How does a small protein grip a surface that is part grease, part exposed backbone and part charge? That is the problem posed by PqqD, the pyrroloquinoline quinone biosynthesis peptide chaperone, here from an unclassified Acidobacteriota bacterium. Its hydrophobic side chains favor burial, while its strand edges and arginines need polar partners or water.

Target sequence: MSLDLDSKPRLAAGCRMGENNNQRVLLMPERALRLNGPSLEIVSRCDGKHSVSQIIGELQLLYSKAEPHKVEQDILGYLALLQKERALDFESGAV

Starting minibinder, 84 residues: FANPVPIPMDEEKYKKIKKRLRKLAKEDPEKLLKEIKEKAEKDPEFYRALVELAEEAKKGLDEISEEAKKYLLEFLKEIEKKNQ

Co-folded model of the target and the binder:
Amino acid sequence: MSLDLDSKPRLAAGCRMGENNNQRVLLMPERALRLNGPSLEIVSRCDGKHSVSQIIGELQLLYSKAEPHKVEQDILGYLALLQKERALDFESGAV
Amino acid sequence: FANPVPIPMDEEKYKKIKKRLRKLAKEDPEKLLKEIKEKAEKDPEFYRALVELAEEAKKGLDEISEEAKKYLLEFLKEIEKKNQ
């Protein structure tokens, strides 16, 4: 299922960033994920104020040595996975 | 590039923490509050156990102190509120 590039992801209720063993983590009610450099940058922007396209564009700039289309595909896949895990809500970009 | 990396959940650690938190909720709600403040965002097994206990308290779990129920419900409200 493709994500709407204009939608604005935010962490779902009960999910938040934390720190475990000096490593940033995403805490969820039933599991936790380690956040590496790219996933940390993605999740930190899931605040209901950045659109998917803004997240992609900002990370393409931050990781400018990576192929931009690959960066886009990986971000979309990561966001879709978090949506499937019920870790994200997506706010419509339209009124 | 951005792959999910699950943290393995230690089920036995989670179960021990949940039993201990339930005992604190009954017998020492001030220590329960202190542990929430210190550990909720640092320990995945603690976070899971705490959320589960707080949801049980919301449903009217027997034999916990009114102070502990208050602290657990405030915790739930906080984690739901920050995502708005």

Every structure and outcome here is computed, with no experimental confirmation. Each candidate is built from the best design so far and compared with it. Changed residues always belong to the binder, and the partners they touch belong to the target.

Q: Binder Glu41 sits in a loop, resting against target Arg16 and making a backbone hydrogen bond to Glu19. Verdict on Glu41Ala?

A: Predicted neutral, so it is not kept. Alanine loses the Arg16 contact but retains the backbone bond, suggesting that the glutamate side chain adds little in this design.

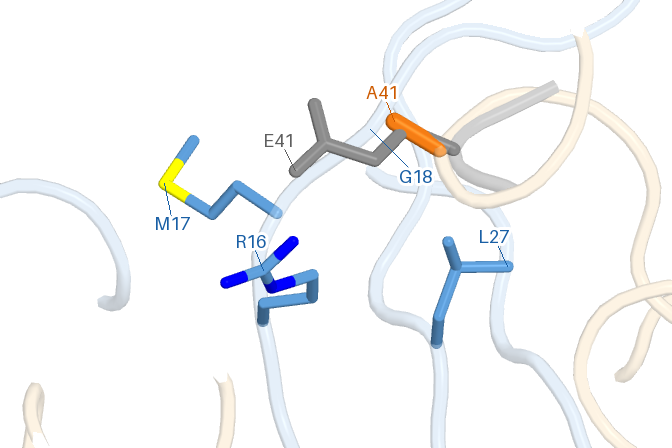
Glu41Ala, with the old side chain gray, the new one orange, and target Arg16, Met17, Gly18 and Leu27 blue. Each close-up shows one of several predicted models, with close polar atoms joined by dashes; the discussion ignores those that don't recur across predictions.

Q: Arg48 in binder helix 3 touches target Glu30, and Ile79 in helix 4 touches Gly14 and Arg16. With Arg48Gln and Ile79Ser, should we expect improvement?

A: No, expect a decline. The binder cannot be placed reliably, so lost charge and lost packing are only possible explanations.

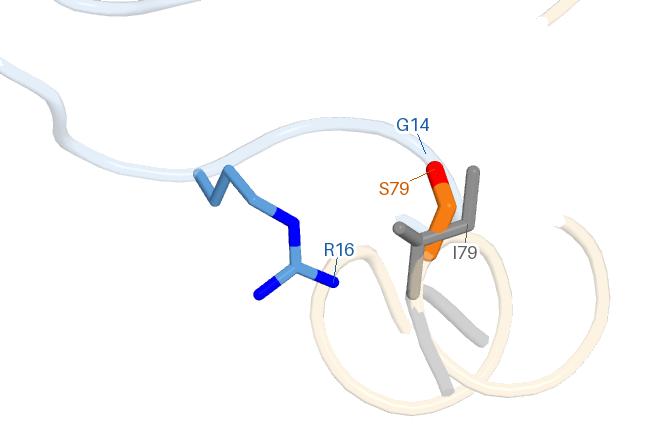
Ile79Ser, overlaid on the earlier pose, near target Gly14 and Arg16.

Q: Binder Phe1 nestles among target Pro38, Leu59, Tyr63, Val71 and Asp74, while Val5 pairs with Arg34 and Arg48 meets Glu30. True or false: Phe1Tyr, Val5Trp and Arg48Tyr together change binding very little.

A: False; predicted binding deteriorates sharply. No dependable arrangement emerges, and the new aromatic side chains cannot be judged separately.

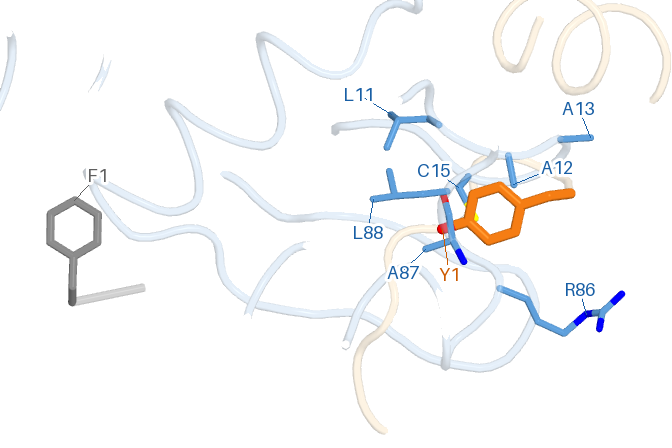
Phe1Tyr, overlaid on the earlier pose, with target residues including Leu11, Ala12, Ala13 and Cys15.

Q: Val5, in the binder's strand, lies against target Arg34 and bonds to its backbone. Verdict on Val5Glu?

A: Beneficial in the prediction, and carried forward. Glutamate keeps the backbone pairing and adds a hydrogen bond to target Asn36. An acid plausibly suits this polar, positively charged neighborhood.

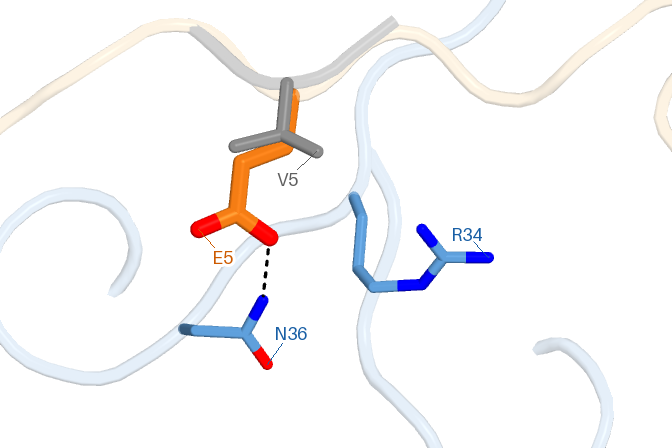
Val5Glu beside target Arg34 and Asn36.

Q: Binder Phe1 occupies its largely hydrophobic pocket, Ile7 touches target Val25 and Ala32 through Arg34, and Tyr47 touches Leu27 and Met28 while bonding to Gly14. Should Phe1Val, Ile7Met and Tyr47Phe improve the binder?

A: No, expect a steep decline, with no trustworthy pose. A less filled pocket or the missing tyrosine hydroxyl could contribute.

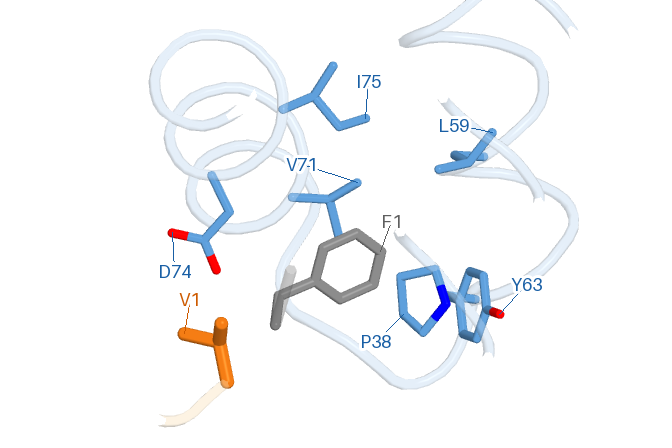
Phe1Val, overlaid on the earlier pose, among target Pro38, Leu59, Tyr63 and Val71.

Q: Besides Phe1 in its pocket, binder Ala40 grazes target Leu27, and Pro44 contacts Asn20, Leu27 and Ala32. True or false: Phe1Val, Ala40Phe and Pro44Asn make little difference.

A: False; modelled binding is far worse, and the placement is uncertain. Phe1Val is again a suspect, though it has company both times.

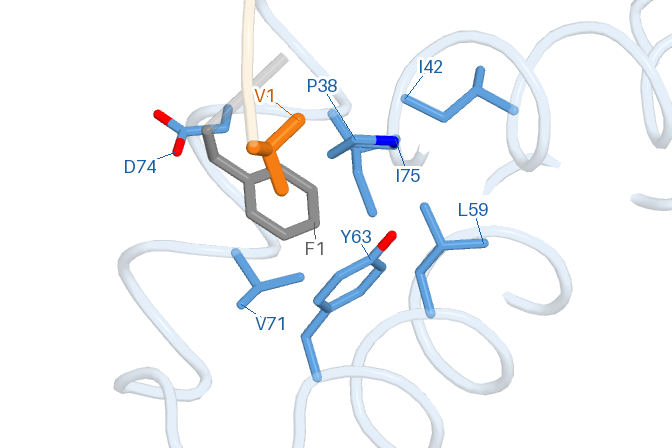
Phe1Val with target Pro38, Ile42, Leu59, Tyr63 and Val71.

Q: Binder Asn3 brushes target Tyr78, Pro6 rests on Leu33, and Ile79 meets Gly14 and Arg16. Verdict on Asn3Trp, Pro6Ile and Ile79Leu?

A: Predicted to be strongly detrimental. There are no reliable contacts to explain why.

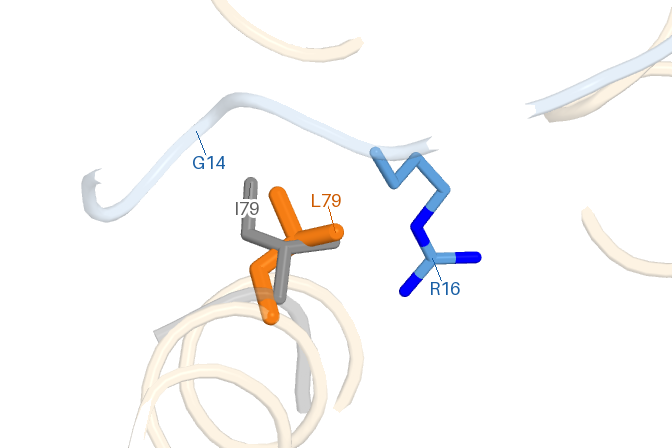
Ile79Leu beside target Gly14 and Arg16.

Q: Binder Ile7 lies against target Val25 and Ala32 through Arg34, and the terminal Gln84 bonds through its backbone to Arg10. Should we expect a gain from Ile7Leu and Gln84Trp?

A: No, expect no meaningful change, and neither is kept. Leucine preserves the backbone bond to Ala32 and touches Asn20 and Arg34, apparently an adequate substitute. Tryptophan finds no steady partner, while binder Pro6 gains a backbone bond to Arg34.

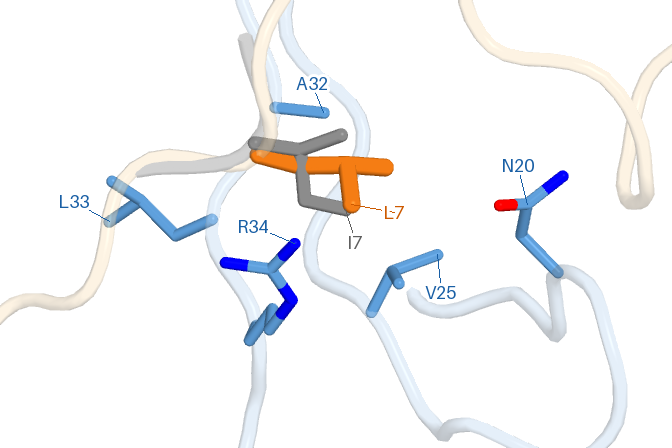
Ile7Leu among target Asn20, Val25, Ala32, Leu33 and Arg34.

Q: Binder Ile7 pairs with target Ala32, and Glu41 now forms a salt bridge with Arg16. True or false: Ile7Thr and Glu41Asp leave binding much the same.

A: False; computed binding falls sharply, leaving no credible pose. Threonine may be too polar, or aspartate too short for the bridge.

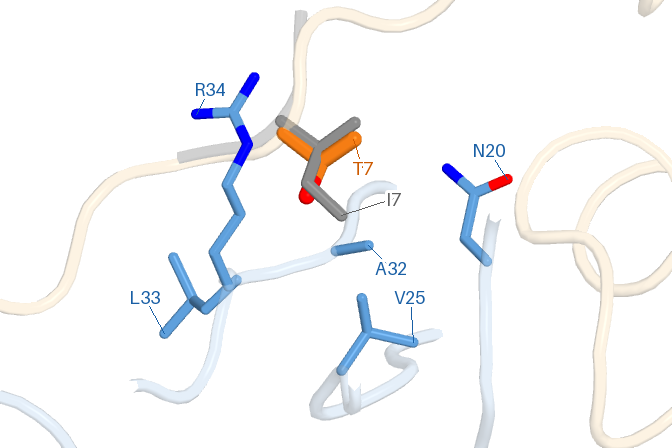
Ile7Thr among target Asn20, Val25, Ala32, Leu33 and Arg34.

Q: Binder Glu5 bonds to target Arg34 and Asn36, Pro6 touches Leu33, and Asn83 in helix 4 bonds to the Ala12 backbone. Verdict on Glu5Ile, Pro6Tyr and Asn83Leu?

A: Neutral by prediction, so none is adopted. Isoleucine keeps the Arg34 pairing, leucine touches Leu11, and tyrosine lies against Arg31 and Leu33 while hydrogen bonding to Glu85. These contacts may offset the lost bonds to Asn36 and Ala12.

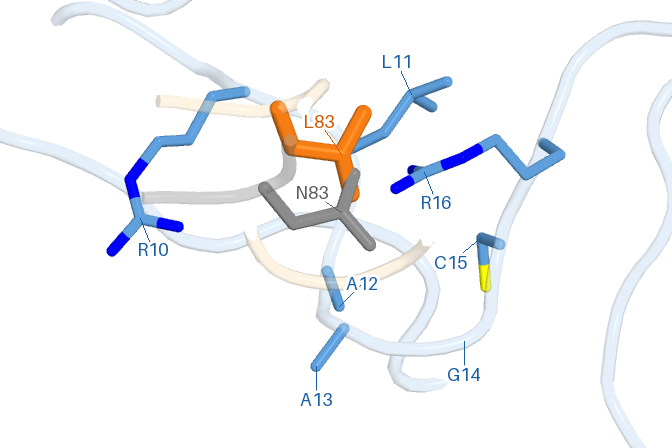
Asn83Leu beside the target stretch from Arg10 to Arg16.

Q: Binder Ala2 touches target Tyr78, Arg48 touches Glu30, and Asn83 touches Ala12 and Ala13. Would Ala2Lys, Arg48Tyr and Asn83Leu improve things?

A: No, expect a large decline, with the geometry unresolved. All three candidates that replace Arg48 so far fare worse, hinting that its charge helps near Glu30, but none isolates it.

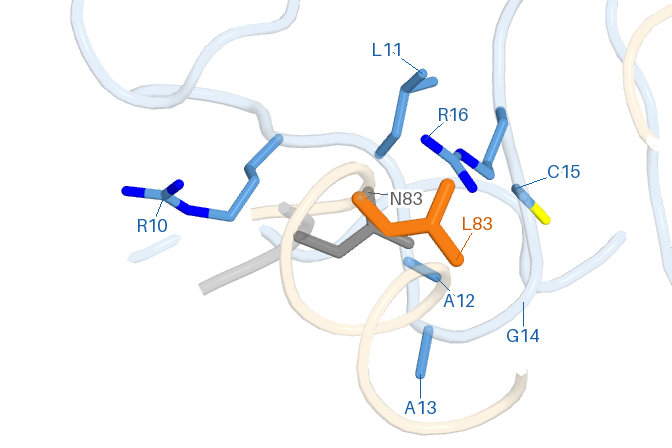
Asn83Leu, overlaid on the earlier pose, beside target Arg10 through Arg16.

Q: Pro44 in binder helix 3 contacts target Asn20, Leu27 and Ala32, while Ala68 in helix 4 has no steady partner. True or false: Pro44Ala and Ala68Gly change binding very little.

A: False; predicted binding improves, and both are kept. Ala44 touches Asn20 and bonds to it through the backbone, as binder Lys42 loses its own bond there. Alanine has the backbone NH that proline lacks, which may help, though the two changes are not separated. Elsewhere, binder Glu5 gains a salt bridge with Arg34, and Ile7 trades Leu33 for Asn20.

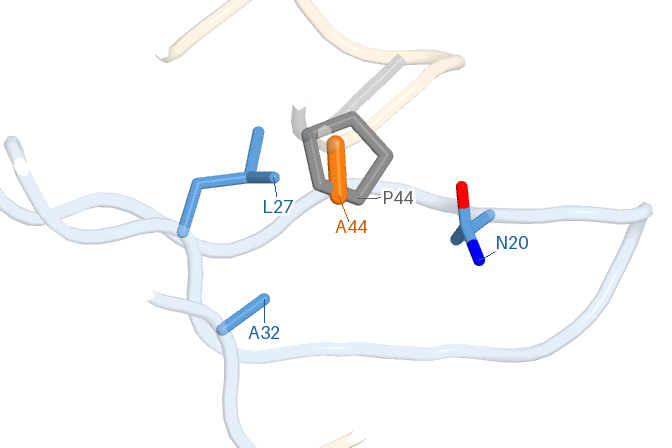
Pro44Ala with target Asn20, Leu27 and Ala32.

Q: Pro4 in the binder's strand rests on target Tyr78 and Leu81, Lys42 skims Glu19 through Asn21, and Ile79 contacts Gly14 and Arg16. Verdict on Pro4Ser, Lys42Arg and Ile79Gly?

A: Predicted beneficial, and all three carry forward. Serine touches Leu33 and hydrogen bonds to Tyr78, while Arg42 and Gly79 hardly reach the target. Binder Phe1 and Asn3 gain backbone bonds to Asn36, although Phe1 loses one to Asp74. Removing proline may let this segment settle against the target, but the credit belongs to the trio.

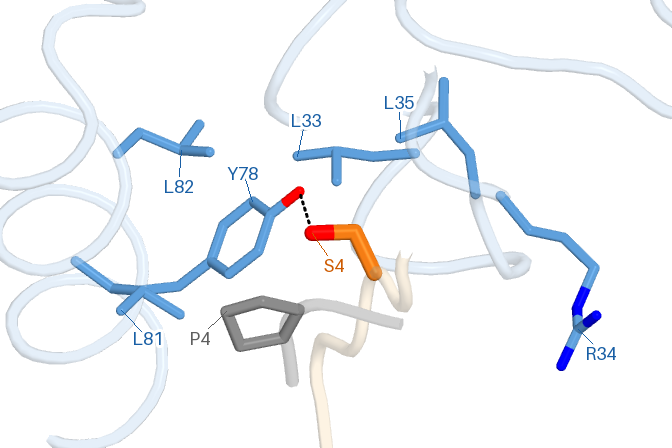
Pro4Ser near target Leu33, Arg34, Tyr78 and Leu81.

Q: Binder Arg42 skims target Glu19 through Asn21, Glu55 in helix 3 has no steady contact, and Gly79 grazes Arg16. Should Arg42Lys, Glu55Arg and Gly79Val help?

A: No, expect a decline. Lysine stays peripheral, arginine reaches Pro29, and valine touches and bonds to Gly14. However, binder Phe75 loses its hold on Arg16 and Asn83 its bond to Arg10, which may outweigh the gains.

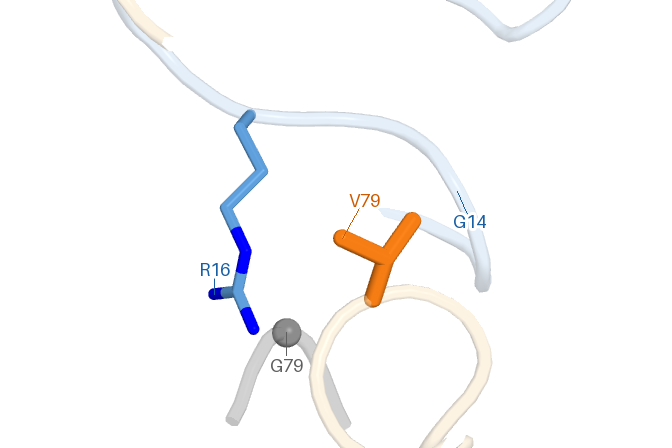
Gly79Val beside target Gly14 and Arg16.

Q: Binder Glu41 has its salt bridge with target Arg16 and its backbone bond to Glu19. True or false: Glu41Gly alone matters very little.

A: False; modelled binding deteriorates. The Glu19 bond survives, but the bridge goes, along with binder Phe75's contacts with Arg16 and Asn3's backbone pairing with Asn36. Alanine may be tolerated in the starting design because there is no bridge to lose there, or glycine may loosen the loop more.

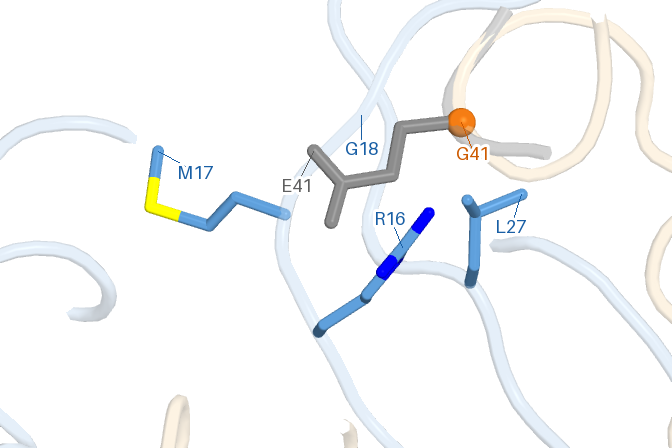
Glu41Gly with target Arg16, Met17, Gly18 and Leu27.

Q: Binder Glu41 holds target Arg16, which Gly79 only brushes. Verdict on Glu41Gly with Gly79Val?

A: Detrimental, as computed. Valine adds packing and a backbone bond at Gly14, apparently too little to repay the lost salt bridge and binder Asn3's lost bonds to Asn36.

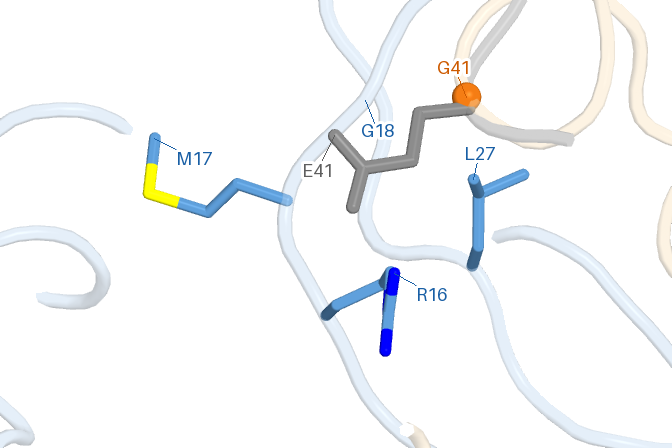
Glu41Gly near target Arg16, Met17, Gly18 and Leu27.

Q: Binder Ile7 touches target Asn20, Ala32 and Arg34, Glu41 bridges to Arg16, and Arg42 skims Glu19 through Asn21. Should we expect improvement from Ile7Val, Glu41Gly and Arg42Lys?

A: No, expect a decline. The shorter valine keeps Ala32 and Arg34 but loses Asn20, and lysine makes only glancing contact. Glu41Gly, unfavorable by itself, could account for the result.

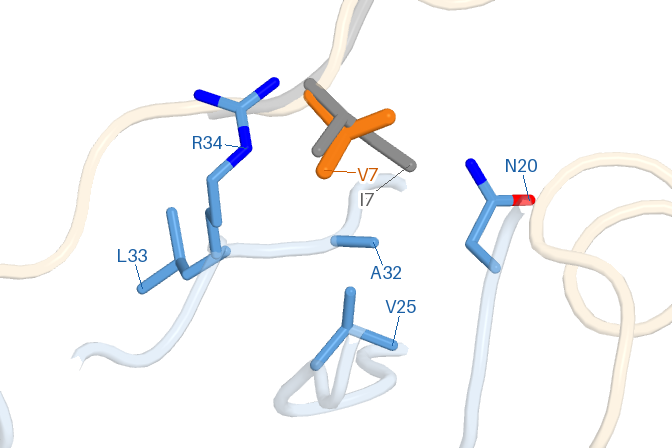
Ile7Val among target Asn20, Val25, Ala32, Leu33 and Arg34.

The best design overall carries Pro4Ser, Val5Glu, Lys42Arg, Pro44Ala, Ala68Gly and Ile79Gly. It is predicted to bind far better than the start, with a confidently modelled interface.

Final sequence: FANSEPIPMDEEKYKKIKKRLRKLAKEDPEKLLKEIKEKAERDAEFYRALVELAEEAKKGLDEISEEGKKYLLEFLKEGEKKNQ

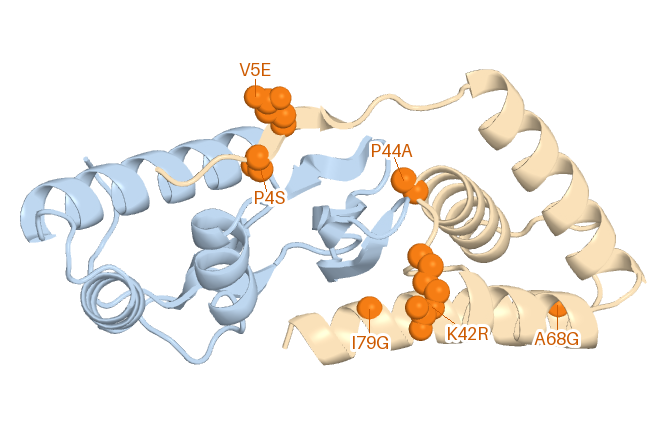
The final complex, with the target pale blue, the binder pale orange, and side chains that differ from the start as orange spheres.

The predictions favor a binder whose strand pairs with target Ala32 and Arg34, with further backbone bonds to Asn36. Along that segment they favor phenylalanine at position 1 for the hydrophobic pocket, a small hydrogen bonding residue at 4 facing Tyr78, an acid at 5 beside Arg34, and isoleucine or leucine at 7. Of the retained changes, only Val5Glu shows its predicted benefit alone.

Across the rest of the binder, they favor glutamate at 41 for target Arg16 and alanine at 44 beside Asn20. Binder Tyr47 and Asn83 supply hydrogen bonds to the target backbone, and Arg48 sits against Glu30.

The clearest thing to avoid is glycine at binder position 41. Replacing Phe1 or Arg48, making position 7 polar, or putting valine at 79 also looks unfavorable, although that evidence comes only from combined changes.